# Sequence changes in a minibinder against the bacterial toxin RelE

The target is the bacterial addiction module toxin RelE.

Target sequence: MDYFGFTETQRFVKRAENLLGADVVSEIQLYLCKYPDDGAVIPASSGIRKLRWSASGRGKRGGARIIYYFADIAGRILLLDIYAKNEKENLAAKDLRELKNAVDFWLGEIEKSGEIR

Starting binder sequence: EVKEILNAFGIARMTYFFEKGGEEYEIEFDFTEDDYEKQFREIIEEIREVGNEPALELAEEMKKEAKNLTPSEIQRLMDKLFSLLAQ

All structures and outcomes described here are computed predictions, not laboratory measurements.

## Round 1

With I11Q and R13E, the binder ranks far below the starting design. Originally, its loop residue Ile11 rests against target Thr7, and Arg13, on its first strand, forms a salt bridge with target Glu8. The variant cannot be placed reliably on the target. Repulsion from Glu8 is a plausible cause, although the two changes are not separated.

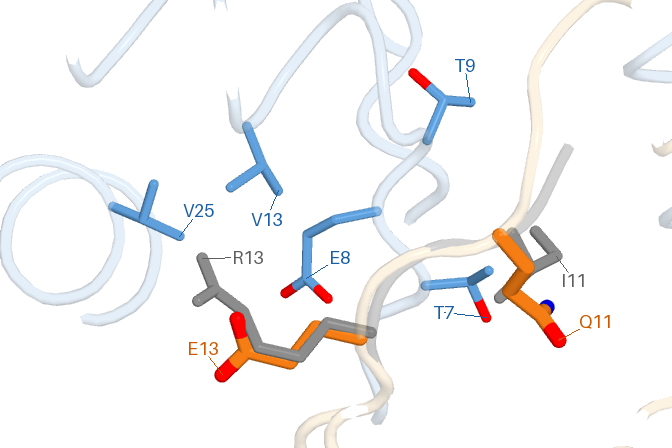
I11Q and R13E, with old side chains in gray, new ones in orange and target residues, including Thr7 and Glu8, in blue. In every panel, a dashed line is a polar contact in that particular model; only those that persist from model to model count as bonds in the text.

## Round 2

A12V reduces predicted binding. At this first-strand position, both alanine and valine form a backbone hydrogen bond with target Glu8 and touch target Gln10 and Val13. These contacts do not explain the decline, though the branched side chain may fit less comfortably.

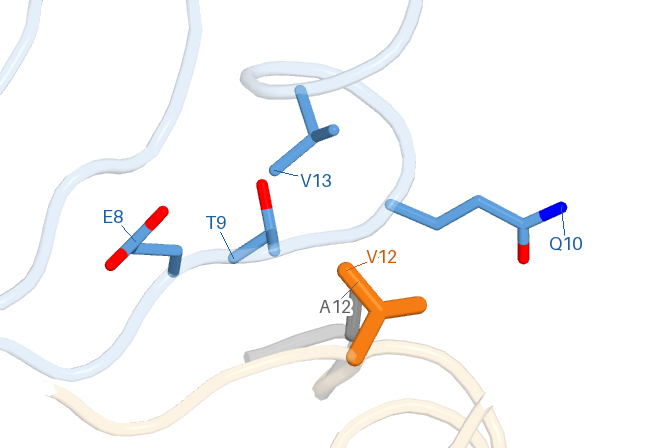
A12V beside target Glu8, Gln10 and Val13.

## Round 3

A12V combined with F18H also scores below the starting design. Binder Val12 again keeps the contacts of alanine, while position 18, farther along the strand, only grazes the target with either side chain. The valine shared with round 2 is the likelier liability.

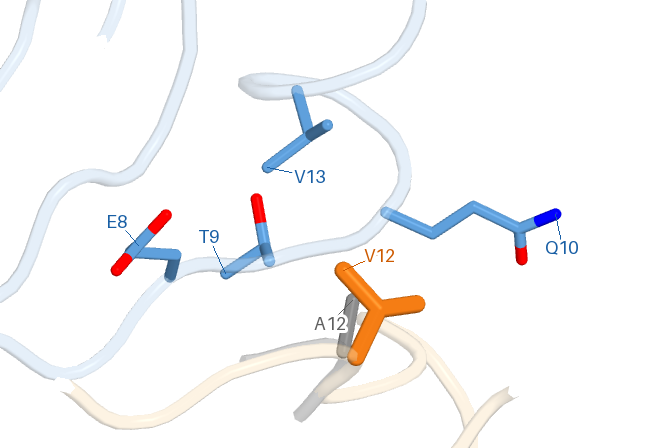
A12V with target Glu8, Thr9, Gln10 and Val13.

## Round 4

T32R ranks higher and becomes the current lead. The binder's loop threonine has no lasting contact with the target, whereas arginine reaches target Val13 and forms a salt bridge with target Glu17. Its length and positive charge appear to recruit an additional acidic partner.

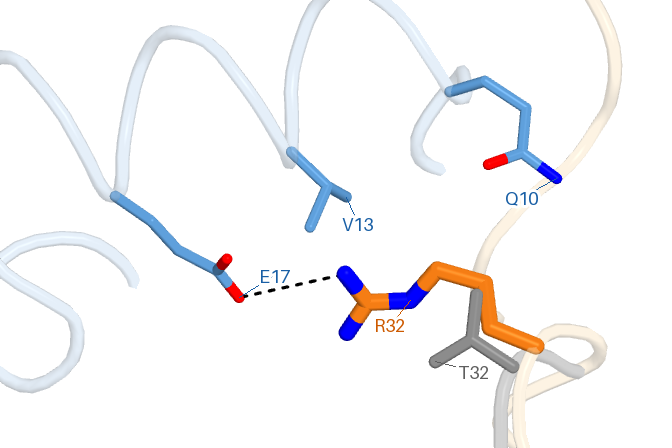
T32R near target Gln10, Val13 and Glu17.

## Round 5

K63L leaves predicted binding essentially unchanged and is not kept. Neither side chain engages the target from this site on the binder's second helix. Binder Arg32 loses its contact with target Val13, at no evident cost.

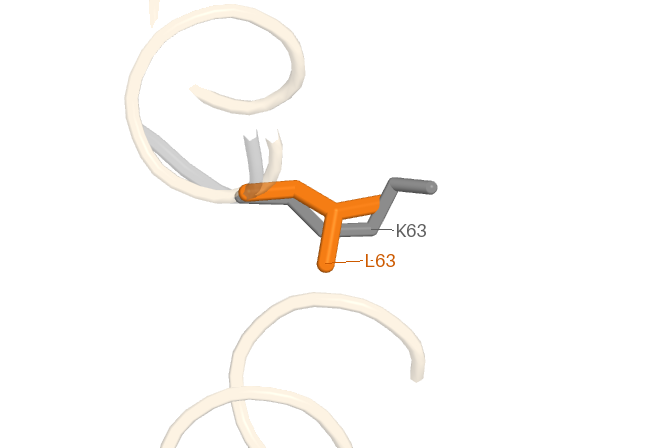
K63L, with no target residue close enough to be drawn.

## Round 6

Together, F17Y and F18D rank about level with the current lead and are set aside. On the binder's first strand, Tyr17 retains contact with target Phe6, Gln29 and Leu30, exchanges Tyr3 for Cys33, and adds a hydrogen bond to Gln29. Binder Asp18 gives up a marginal contact with target Tyr3. The changes may each be neutral or may offset one another.

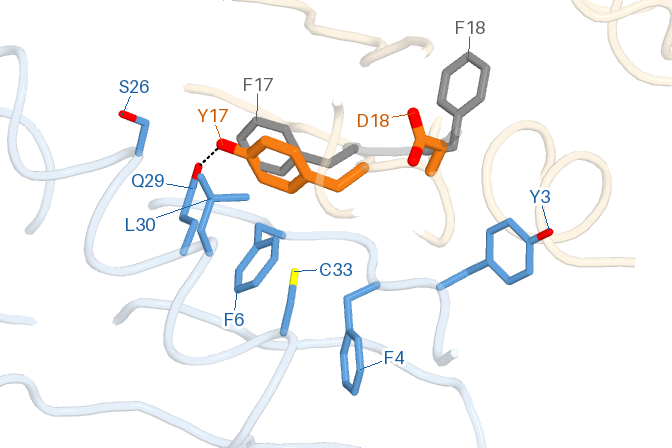
F17Y and F18D among target Tyr3, Phe6, Gln29, Leu30 and Cys33.

## Round 7

The modelled interaction gets weaker with T15I and R32L. Binder Ile15 preserves strand pairing with target Phe6 but lacks the hydroxyl that bonded to target Glu8. Binder Leu32 touches target Gln10 in place of Val13 and cannot form the salt bridge to Glu17. Either lost polar interaction could account for the decline.

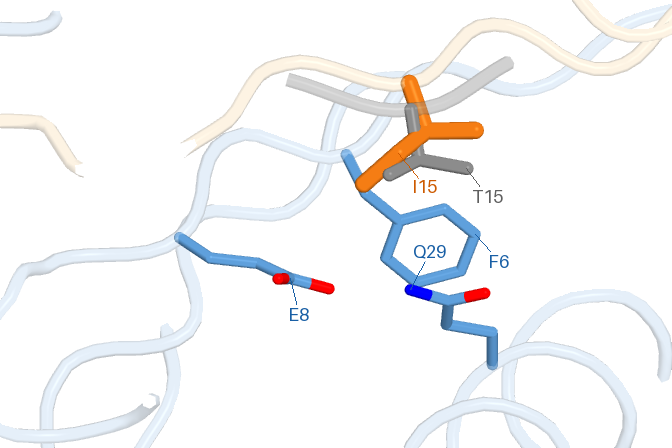
T15I beside target Phe6, Glu8 and Gln29.

## Round 8

E19K with D79E is favored by the calculation, and both are carried forward. On the binder's first strand, Lys19 trades a contact with target Tyr3 for a backbone hydrogen bond to target Asp2, whose charge it also complements. On the third helix, Glu79 keeps the salt bridge to target Arg76 and, being longer than aspartate, reaches target Ile110 and Ser113. Either change could supply the gain.

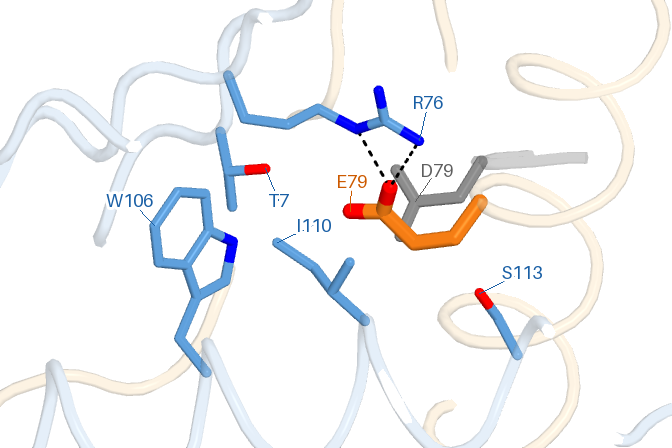
D79E with target Arg76, Ile110 and Ser113.

## Round 9

The pair S72R and R76S ranks lower than the current lead. Both lie on the binder's third helix, where Arg72 gains contact with target Phe105 and a salt bridge to Glu109, but approaches the like-charged Lys112. Binder Ser76 surrenders an existing bridge to target Glu109 and a contact with Lys112. That loss may outweigh whatever the new arginine adds.

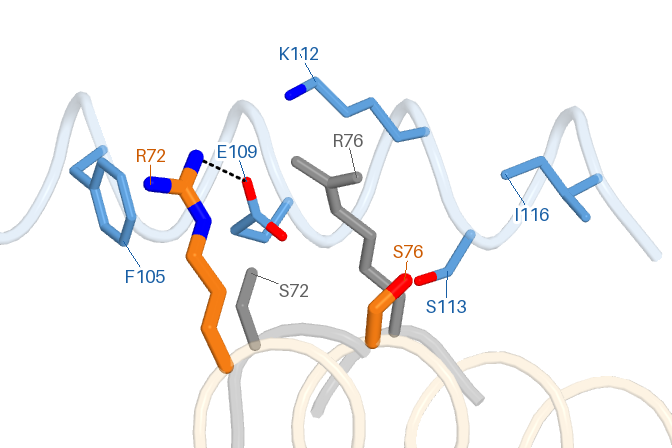
S72R and R76S near target Phe105, Glu109 and Lys112.

## Round 10

Predicted binding is improved by A8G and F9L, which both join the current lead. In this binder loop, Gly8 forms a backbone hydrogen bond with target Arg11, which alanine only brushed. Binder Leu9 keeps most partners of phenylalanine, losing target Leu80, while binder Asn7 gains hydrogen bonds to target Arg11 and Glu98. A more flexible, less bulky loop may settle more readily here.

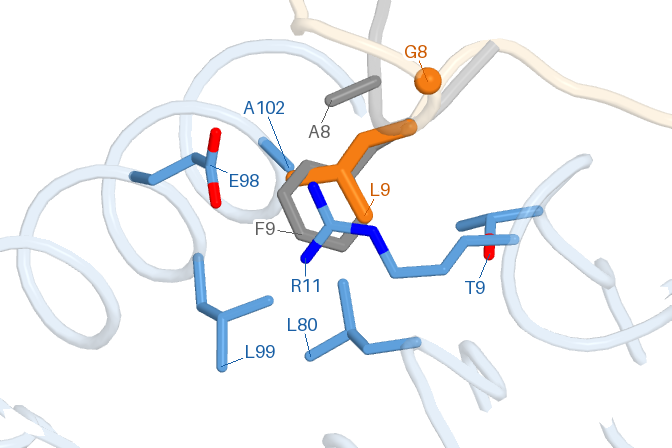
A8G and F9L among target Thr9, Arg11, Glu98, Leu99 and Ala102.

## Round 11

E24S with E79Y is disfavored by the calculation. Position 24, on the binder's second strand, has no persistent target contact before or after. Binder Tyr79 gains hydrogen bonds to target Thr7 and Trp106 but forfeits the salt bridge to target Arg76, suggesting that the charge pair is worth more.

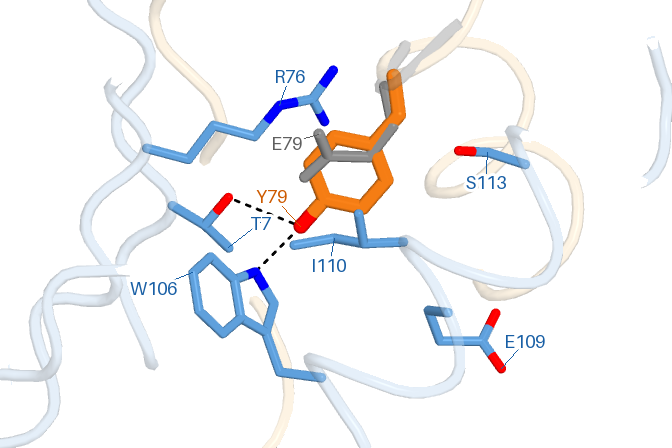
E79Y beside target Thr7, Arg76 and Trp106.

## Round 12

A design carrying L6A and G8M scores below the current lead. In the binder loop, Ala6 picks up target Phe105, but Met8 loses the backbone bond to target Arg11 and finds no replacement. The hydrogen bonds of binder Asn7 also disappear. Removing glycine may alter the loop's shape, although L6A could contribute.

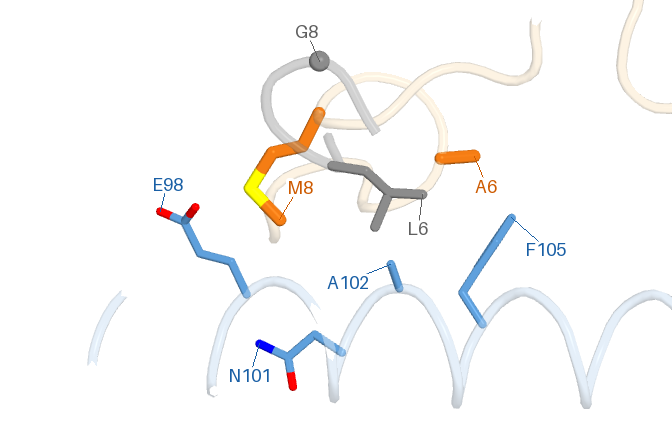
L6A and G8M near target Glu98, Asn101, Ala102 and Phe105.

## Round 13

A12K makes the modelled interaction much weaker. Lysine retains this strand position's contacts with target Glu8, Gln10 and Val13, while binder Asn7 releases target Arg11 and Glu98. The contacts alone do not explain so large a drop. Taken with A12V, it suggests that the site has little room beyond a methyl group.

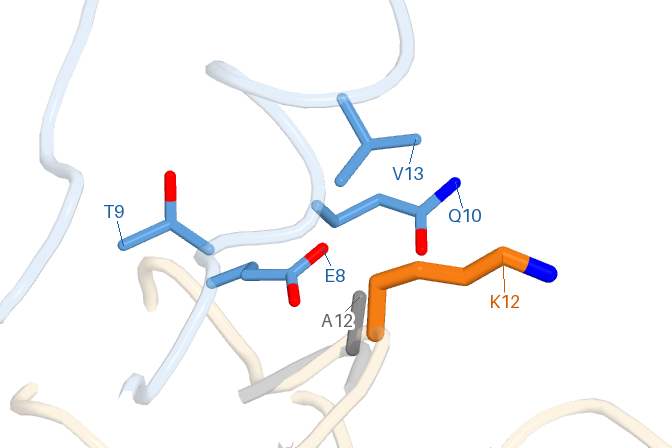
A12K against target Glu8, Gln10 and Val13.

## Round 14

Predicted binding is reduced with R13M and M14I. Binder Met13 maintains strand pairing with target Glu8 but, being neutral, loses the salt bridge. Binder position 14 only skims target Phe6 and Thr7 in either form, so the missing charge is the more likely cause.

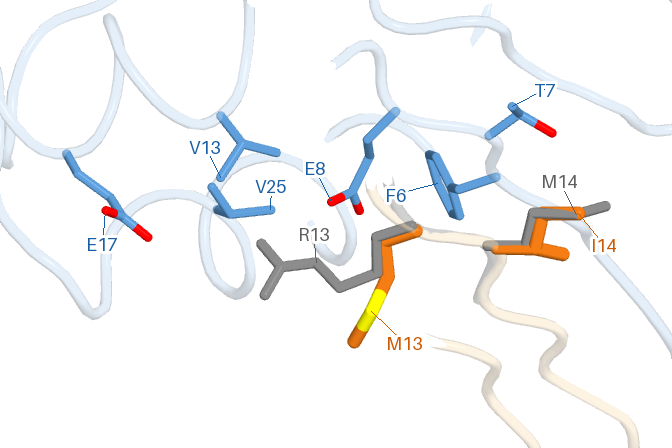
R13M and M14I alongside target Phe6, Thr7 and Glu8.

## Round 15

N7Y with E79Y ranks far lower. Binder Tyr79 again sacrifices the salt bridge to target Arg76. In the binder loop, Tyr7 lies against target Asn101 and Ala102 instead of bonding to Arg11 and Glu98, and binder Gly8 loses its backbone bond too. Disturbing two regions at once may explain the size of the decline.

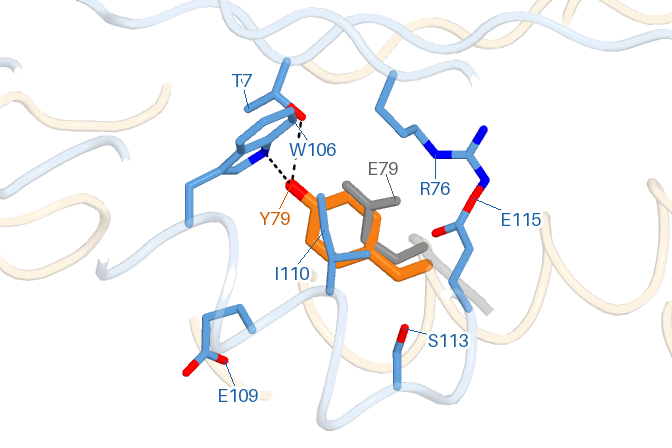
E79Y with target Thr7, Arg76, Trp106 and Glu109.

## Round 16

The calculation disfavors K3R with R13S. Binder Arg3 makes only a glancing contact with target Gln10 from a previously unengaged loop position. Binder Ser13 hydrogen-bonds to target Glu8 in place of the salt bridge. As in round 14, a neutral side chain appears to be a poor substitute for arginine.

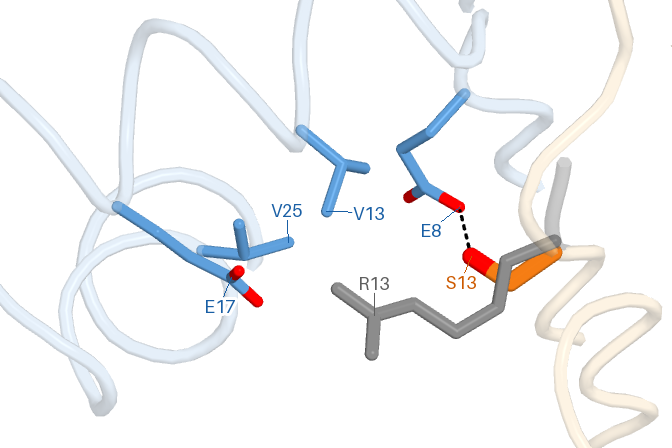
R13S near target Glu8, Val13 and Glu17.

## Round 17

With E79Y and F82A, both on the binder's third helix, the modelled interaction gets weaker. Tyr79 removes the salt bridge to target Arg76, and Ala82 scarcely reaches that same arginine, against which the phenylalanine ring had rested. Every design containing E79Y has ranked lower, though always with a second change present.

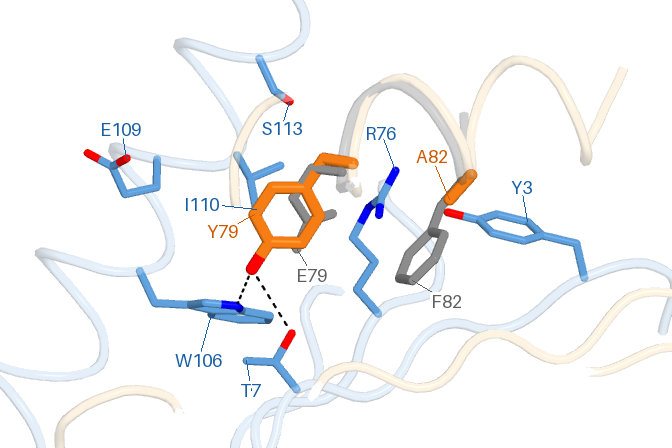
E79Y and F82A among target Tyr3, Thr7, Arg76 and Trp106.

## Round 18

S72R with Q75M scores above the current lead, and both are adopted. From the binder's third helix, Arg72 meets target Phe105 and forms a salt bridge with Glu109, which serine hardly reached. Binder Met75 keeps the contact with target Glu109 and adds Phe105 and Trp106, aromatic partners suited to its flexible, nonpolar side chain.

Unlike in round 9, binder Arg76 remains, although neither round isolates S72R. Binder Asn7 exchanges its earlier hydrogen bonds for one to the backbone of target Glu98, so those bonds seem dispensable.

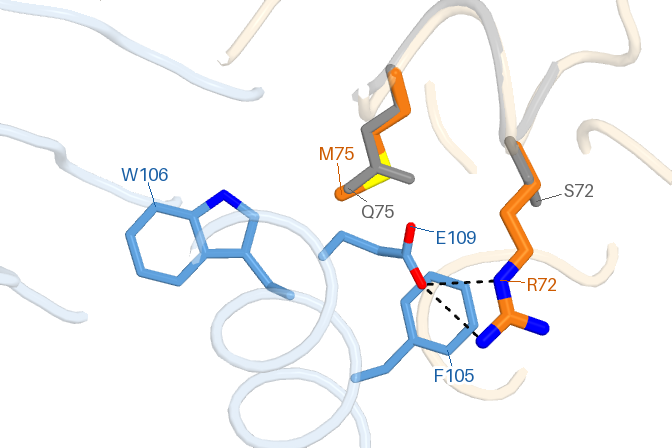
S72R and Q75M facing target Phe105, Trp106 and Glu109.

## Round 19

Predicted binding is about the same with I11L, which is not retained. The binder's loop keeps its backbone hydrogen bond to target Gln10 but loses contact with target Thr7, suggesting that this side-chain contact contributes little.

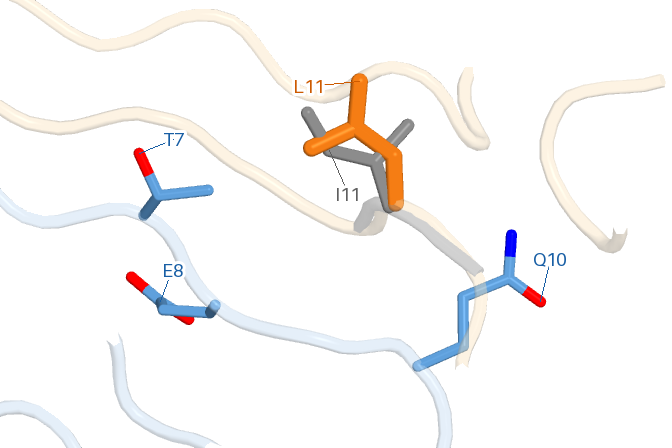
I11L beside target Thr7, Glu8 and Gln10.

## Final design and target preferences

The best design comes from round 18 and ranks far above the start. It carries A8G, F9L, E19K, T32R, S72R, Q75M and D79E.

Final binder sequence: EVKEILNGLGIARMTYFFKKGGEEYEIEFDFREDDYEKQFREIIEEIREVGNEPALELAEEMKKEAKNLTPREIMRLMEKLFSLLAQ

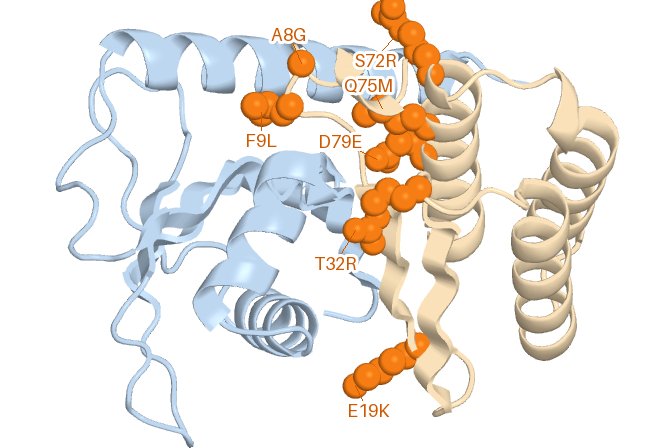
The final complex, with the target in pale blue, the binder in pale orange and side chains that differ from the start as orange spheres.

The predictions favor a binder whose first strand pairs with the target backbone at Phe4, Phe6 and Glu8. Along this strand, they support a small alanine at 12, a positive arginine at 13 opposite target Glu8, probably threonine at 15, and an aromatic ring at 17. In the binder's loops, they favor Gly8 with Leu9 near target Arg11, and Arg32 within reach of target Glu17.

On the binder's third helix, the favored arrangement places arginines at 72 and 76 beside target Glu109, nonpolar Met75 against target Phe105 and Trp106, and acidic Glu79 opposite target Arg76. Much of this evidence comes from paired changes, so individual contributions remain inferred. The calculation argues against enlarging binder Ala12 and against exchanging the binder's salt-bridging residues at 13, 32, 76 or 79 for neutral ones, even when the replacement makes new contacts.